Mutating a helical minibinder against a cyanobacterial ASCH domain

The site on this ASCH domain-containing protein from Cyanophyceae mixes acidic side chains with aliphatic and aromatic ones, spread across strands, loops and a helix. A binder has to cover the greasy parts while leaving the nearby charges and backbone groups with water or a polar partner. Nothing here was measured: all structures and effects on binding come from a structure prediction model.

The target sequence is MVASNFKKQFAPLIESGQKQQTIRAPRKNRHAIAGETIQIYTGMRTKACTKLIAPDPLCVASLKIKIDGSEVSIEGVFLNELERQRLAIADGFDSYDKLASFFEPRMPFEGVLIAWGEWGPYWTAF

The starting minibinder is VSEDEIFRALIPSFIAIMLRRLAKVKKRAEKSKKSEEARKEYEELYNRFKRFIRFARGISDPRRAFEYMSGNFESFLSEVERIGEILSD

This is the structural model for those sequences.
């Protein structure tokens, strides 16, 4: 069981089901893998802590992702322009340019795409 | 956890494996002496992967979608392995 904290700007998108994924840097205590439940919060470790989805959803995917400028790969497979746009929208951004700007200070970025819900964002990107 | 939820959770495992195999073919295509032919082979495999996923997405019953994915999975991997071997030469 793995807890994930989200910025308040994403909370409405997560609650509505529009955002069913997150992109995270690697960490010492591993991220959720497929088949595990995910606890999803905003304001973790504060008085404003709020669970965004109940019951805890099932993780359906946990995939390696790399982001560097206009290059995005999932498990080593590069996405074309349309697929990058679809990924960005699924992650809660208006466009790939907005997602790329968000990650720019950490590029080249290597991490994990974690998804919940029926069709996961990588499923719809293709 | 319902049976439908289980079938929905199993499909991404097939997709992850397919992606990893496609990545291997792409690396071999990039190193091939016949780079245009190799790139076309990879693009064809990638388009087949996308058609496979899109067809499965159109199946509303999670159990039947899983059965479609699992039934076609070996055929796709065999083709990826065949092309990967050709590109190694």
């Amino acid at each position: 069981m793995v807890a994930s904290n989200f910025k308040k700007q994403f909370a409405p998108l997560i609650e509505s089901g529009q955002k069913q994924q997150t992109i995270r840097a690697p960490r010492k205590n591993r991220h959720a893998i497929a088949g595990e439940t995910i606890q999803i919060y905003t304001g973790m470790r504060t008085k404003a802590c709020t669970k965004l989805i109940a019951p805890d959803p099932l993780c359906v995917a946990s995939l390696k992702i790399k982001i560097d400028g206009s290059e995005v790969s999932i498990e080593g497979v590069f996405l074309n322009e349309l697929e990058r746009q679809r990924l960005a929208i699924a992650d809660g951004f208006d466009s790939y340019d907005k997602l790329a700007s968000f990650f720019e200070p950490r590029m080249p970025f290597e991490g994990v795409l974690i998804a919940w819900g029926e069709w996961g964002p990588y499923w719809t990107a293709f | 956890v319902s049976e439908d939820e289980i079938f929905r959770a199993l499909i991404p495992s097939f997709i992850a494996i397919m992606l990893r195999r496609l990545a291997k073919v792409k690396k071999r295509a990039e190193k091939s002496k016949k780079s245009e032919e190799a790139r076309k082979e990879y693009e064809e495999l990638y388009n087949r992967f996308k058609r496979f996923i899109r067809f499965a997405r159109g199946i509303s019953d999670p159990r039947r979608a899983f059965e479609y994915m699992s039934g076609n999975f070996e055929s796709f991997l065999s083709e990826v392995e065949r092309i990967g071997e050709i590109l190694s030469d």

Each mutant is built on the best design so far and compared with it. Residues belong to the binder unless marked as the target's.

We begin in helix 1 with A16→K and L19→R. A16 grazes target L63, and L19 rests against target V77 and F126. What happens to predicted binding is that it drops sharply. The model cannot place the mutant reliably, perhaps because both mutations bring charge to a nonpolar surface.

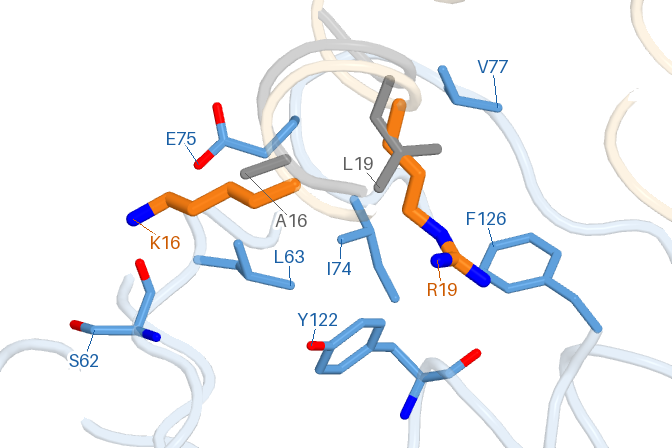
L19→R and A16→K near target L63, V77 and F126, with old side chains gray, new ones orange and target residues blue. Throughout, dashed lines are the polar contacts of just the one model drawn; some don't hold up in repeat predictions, and the text doesn't count them.

The next mutant combines A9→M and Y46→E. A9 brushes target L58 and V60, while Y46, in helix 2, lies against target V77 and F126 and hydrogen-bonds to target E83. Per the model, binding moves steeply downward. No dependable pose emerges. Glutamate could be repelled by target E83, and methionine may be too long for position 9.

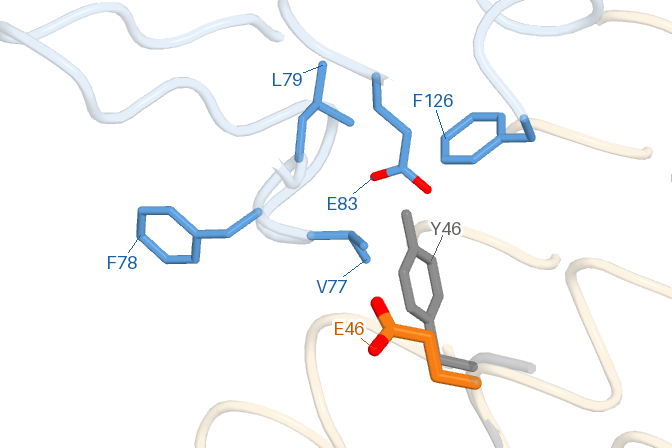
Y46→E beside target V77, E83 and F126.

Now take A23→S, E41→R and I59→K. A23, in helix 1, touches target G76; E41 in helix 2 and I59 in a loop have no lasting target contact. Together they produce a gain in predicted binding, and all three are carried forward. S23 adds a hydrogen bond to the backbone of target G76, and E5 now meets target L58. A small hydroxyl plausibly suits the exposed backbone of a glycine loop, though the other mutations may contribute.

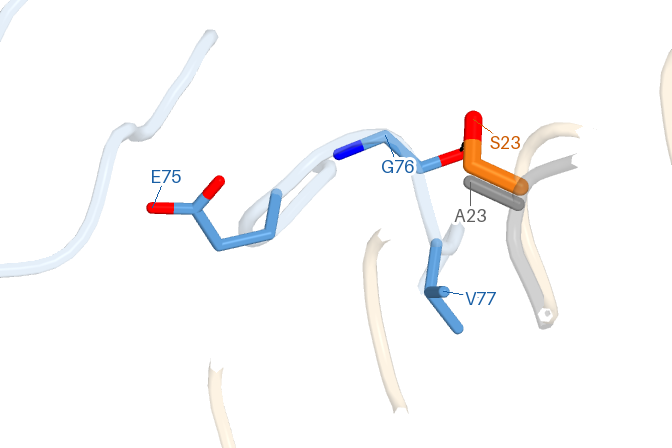
A23→S beside target E75, G76 and V77.

R20→H and F49→V alter a salt bridge from helix 1 to target E75 and an aromatic contact from helix 2 to target F126. What happens to computed binding is that it falls a long way. The pose becomes uncertain. Histidine is shorter than arginine and mostly neutral, and valine covers less than phenylalanine, so either could be responsible.

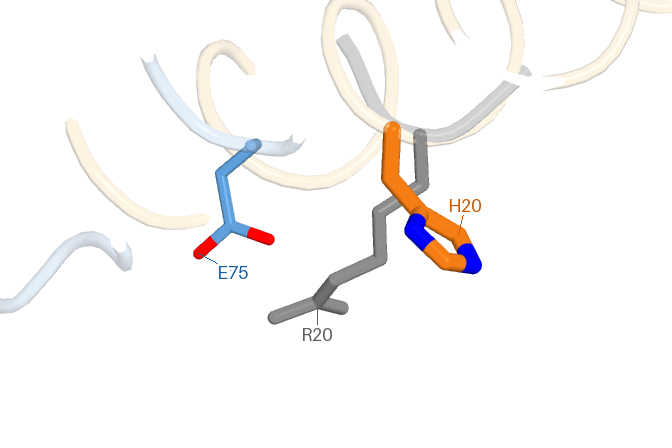
R20→H beside target E75.

Consider R8→I, R20→I and K50→I. In the starting pose these residues form salt bridges with target E118, E75 and E83, respectively, and K50 also leans on target F126. Modelled binding moves far downward. No clear pose is found, probably because isoleucine gives those carboxylates nothing to pair with.

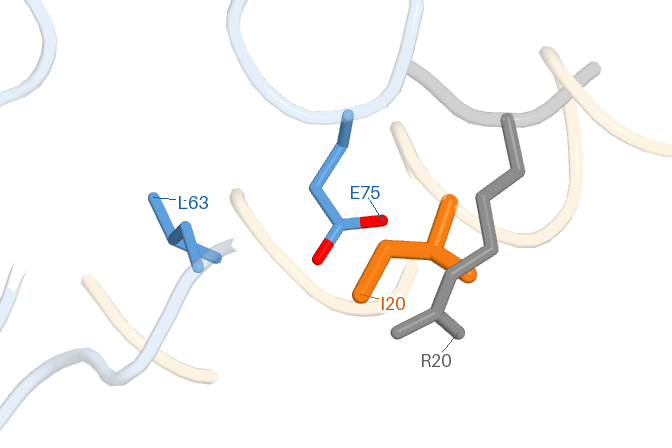
R20→I near target L63 and E75.

Next come P12→M and R57→A. P12, in helix 1, touches target A34, V60 and A61; R57, in helix 2, lies against target W123 and hydrogen-bonds to its backbone. The pair produces a gain in predicted binding, and both are kept. M12 retains target V60 and A61 and reaches target W119, Y122 and W123, while A57 only skims target W119. V1 and E5 engage target L58, the latter through a backbone hydrogen bond, and R8 meets target V60. Flexible methionine likely fills this aromatic patch better, and removing proline may steady the helix, although neither mutation is tested alone.

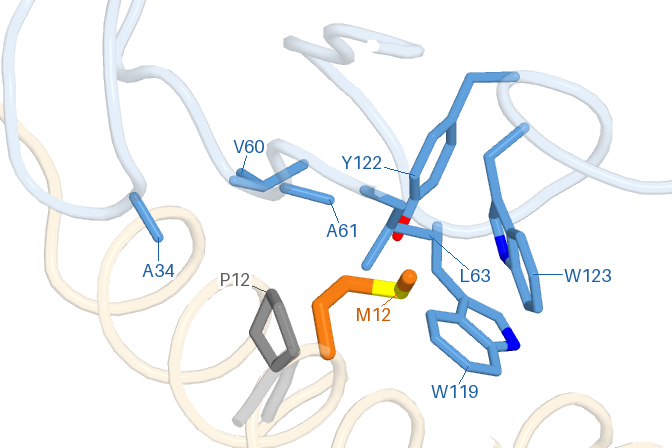
P12→M among target V60, A61, W119, Y122 and W123.

R8→Y and L19→K change residues that now touch target V60, G117 and E118, and target E75, V77 and F126, respectively. What happens to expected binding is that it goes down heavily. The model settles on no pose. Position 8 loses its charge beside an acid, while position 19 again acquires one beside nonpolar groups, and either may be costly.

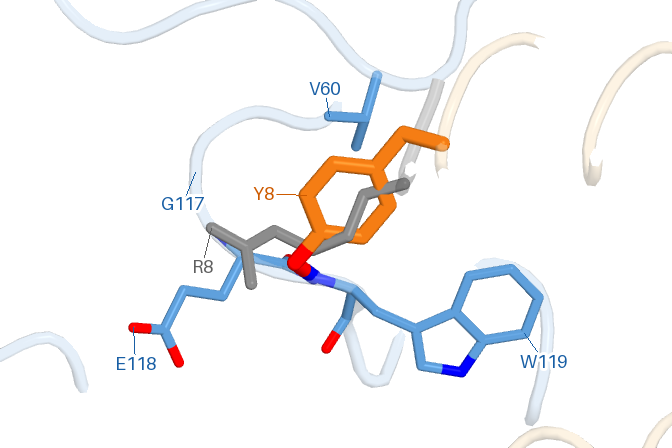
R8→Y beside target V60, G117 and E118.

Another mutant pairs R54→F with S75→T. R54, in helix 2, hydrogen-bonds to the backbone of target F126 but sits near the like charge of target R86; S75, in helix 3, has no regular target contact. Per the model, binding moves sharply downward. The placement is unreliable. Phenylalanine would remove the repulsion, but the polar contact it gives up may matter more.

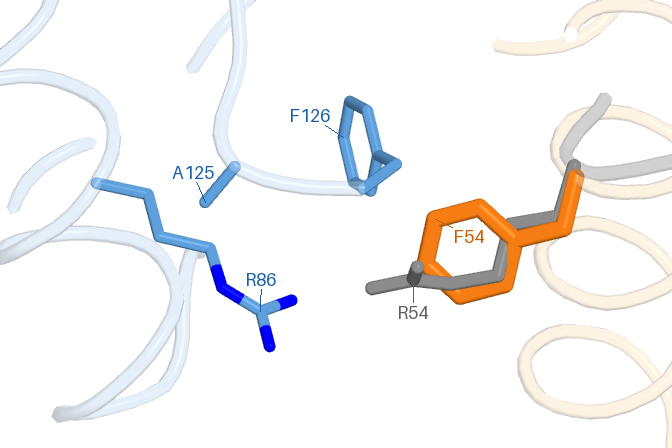
R54→F near target R86 and F126.

Now try E5→Q and Y46→L. E5, in helix 1, touches target L58 and hydrogen-bonds to its backbone; Y46 contacts target V77, E83 and F126, with its hydrogen bond to E83 intact. These mutations produce a gain in computed binding, and both are carried forward. Q5 preserves the backbone bond and adds target G117, while L46 merely grazes target V77. K26 meets target F78, and R54 no longer sits close to target R86. A neutral amide may suit this acidic site better than glutamate. The tyrosine's hydrogen bond appears dispensable, although the contacts do not show whether leucine itself helps.

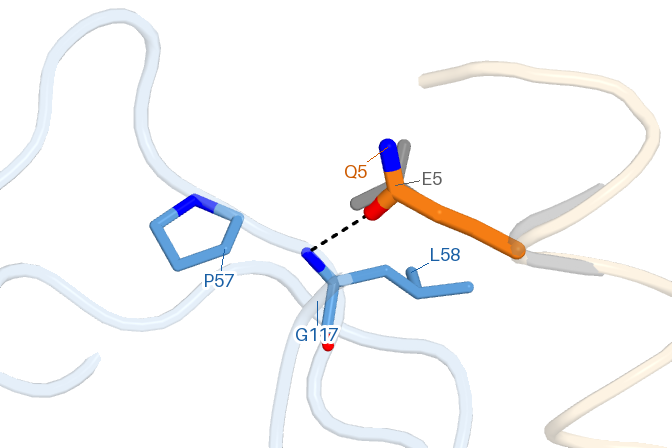
E5→Q beside target P57, L58 and G117.

With R8→P and R20→N, we change an arginine that touches target V60 and E118, hydrogen-bonding to the latter's backbone, and another that pairs with target E75. What happens to predicted binding is that it plunges. P8 keeps only target V60, N20 has no stable partner, Q5 loses its backbone bond, and R54 is again near target R86. Both replacements seem too short to supply the lost polar contacts, and proline may also distort helix 1.

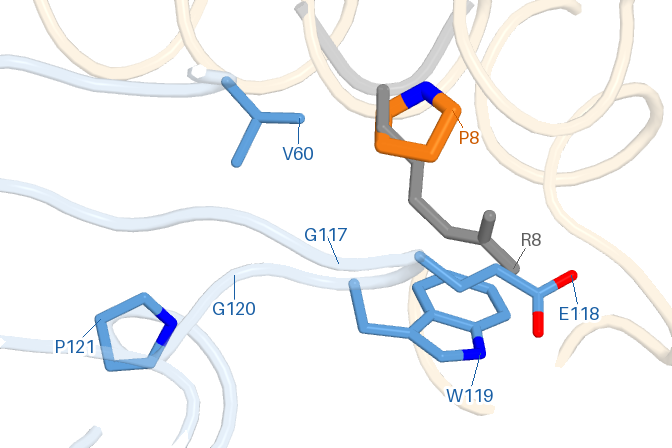
R8→P near target V60, G117 and E118.

R8→E and R20→Y replace the same partners of target E118 and E75. Modelled binding moves a long way downward. There is no trustworthy pose to inspect, but glutamate would put acid beside acid, and tyrosine cannot form a salt bridge.

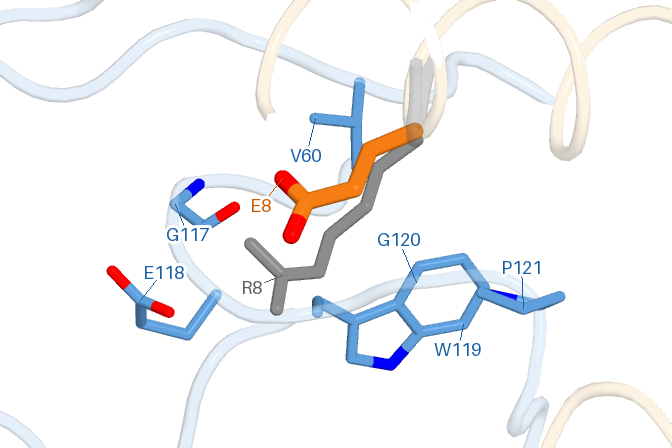
R8→E near target V60 and E118.

Elsewhere in helix 1 are A9→V and L22→D. A9 sits against target V60, and L22 lightly touches target V77. The pair produces a large loss in predicted binding. The pose is left unresolved. Position 9 may lack room for more than alanine, as the earlier methionine also suggests, and aspartate is a poor helix former and an unlikely neighbor for valine.

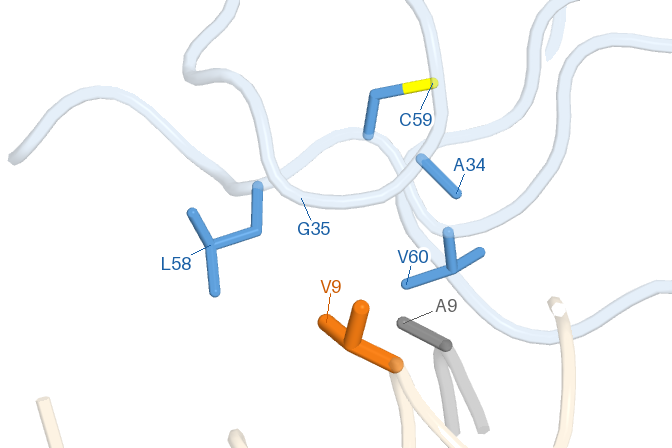
A9→V beside target L58, C59 and V60.

R20→A and S23→A trim the side chains that bond to target E75 and to the backbone of target G76. What happens to computed binding is that it drops steeply. The model finds no convincing arrangement. Earlier designs tolerate A23, so the lost salt bridge is the likelier cause.

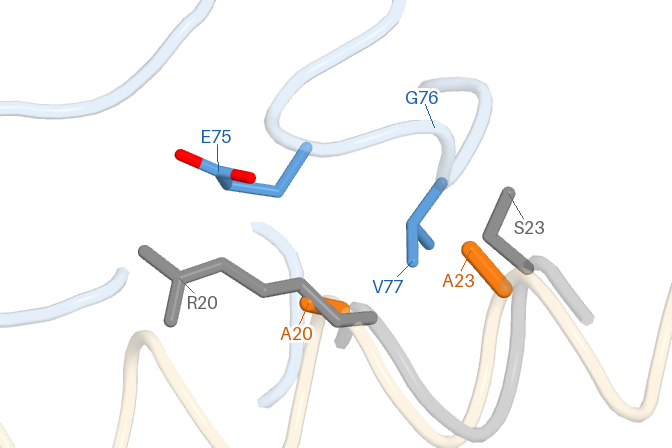
S23→A and R20→A beside target E75, G76 and V77.

In the mutant with R20→I and L46→W, the old residues pair with target E75 and brush target V77, respectively. Per the model, binding moves far downward. No firm pose results. Tryptophan may crowd position 46, but tyrosine fits there, so the missing arginine is again a suspect.

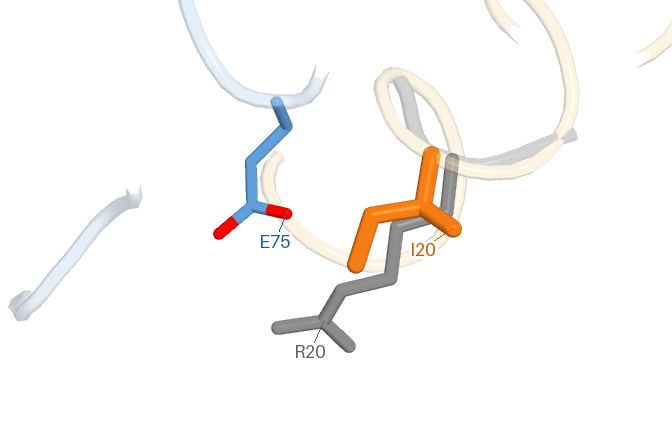
R20→I beside target E75.

Next are I15→M in helix 1 and Y42→F in helix 2. I15 by now has no persistent target contact, and Y42 just reaches target V77. They produce a large loss in expected binding. M15 meets target L63, W123 and F126, but F42 has no steady partner, F49 loses target F126, and R54 approaches target R86. Methionine may displace helix 2 from the target, a reminder that new contacts can cost existing ones.

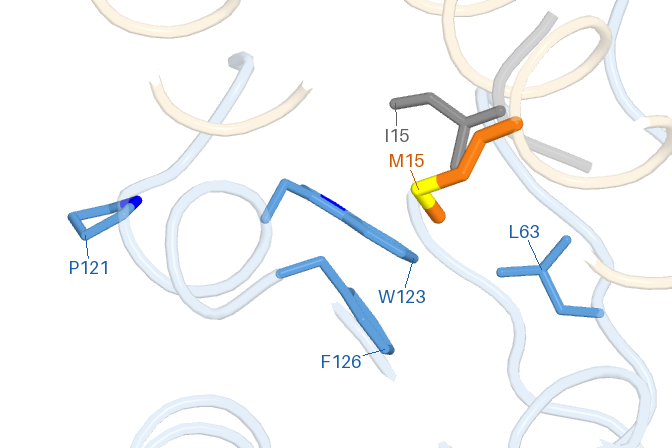
I15→M among target L63, W123 and F126.

S23→T and R54→E alter the hydrogen bond to target G76 and what is now a faint contact with target F126. What happens to predicted binding is that it falls sharply. The binder shifts: T23 bonds to the backbone of target E75 instead, and E54 has no lasting partner. M12, I15 and L19 find new contacts, but V1 and Q5 lose target L58. Threonine's extra methyl may force the shift, though a second unfavorable result involving R54 leaves the cause open.

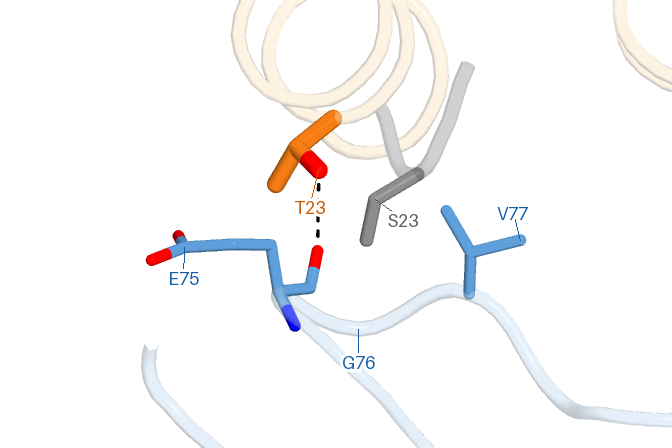
S23→T beside target E75, G76 and V77.

Consider also L19→Y and A57→L. L19 nestles against target E75, V77 and F126, while A57 has no consistent target contact. Modelled binding moves steeply downward. The model cannot position this mutant with confidence. Tyrosine, like arginine and lysine, may be too long or too polar for position 19.

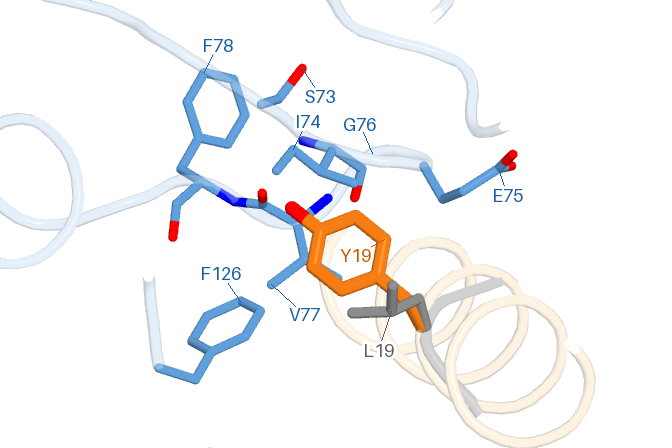
L19→Y near target E75, V77 and F126.

The best design overall carries E5→Q, P12→M, A23→S, E41→R, Y46→L, R57→A and I59→K. It is predicted to bind far better than the start, with a confidently modelled interface.

Its sequence is VSEDQIFRALIMSFIAIMLRRLSKVKKRAEKSKKSEEARKRYEELLNRFKRFIRFAAGKSDPRRAFEYMSGNFESFLSEVERIGEILSD

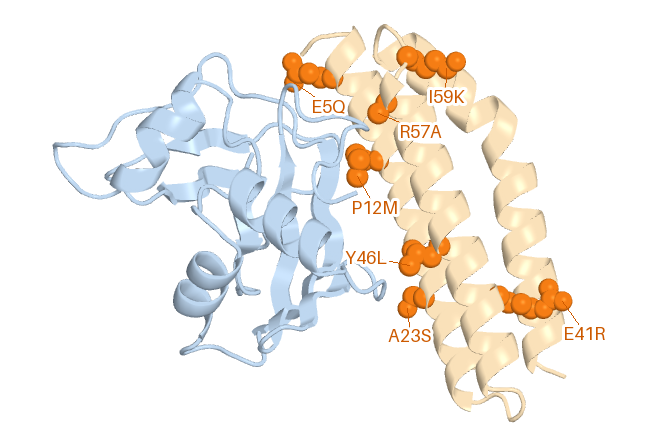
The final complex, with the target pale blue, the binder pale orange and side chains that differ from the start as orange spheres.

Because mutations always come in groups, preferences at single positions remain inferences. The predictions favor a binder whose first helix carries most of the interface. Nonpolar contacts come from small A9 against target V60, flexible M12 reaching target V60, A61, W119 and W123, and L19 against target V77 and F126, with F49 in helix 2 also covering target F126. Long basic side chains suit the target's acids: R8 at target E118, K50 at target E83 and, most consistently, R20 at target E75. Neutral polar Q5 and S23 bond to the backbone of target L58 and G76, while V1 and K26 touch target L58 and F78 at the edges.

The predictions disfavor replacing R8, R20 or R54, putting charged or aromatic residues at position 19, placing glutamate at position 8 or 46 near the target's acids, and adding bulk at position 9 or beyond serine at position 23.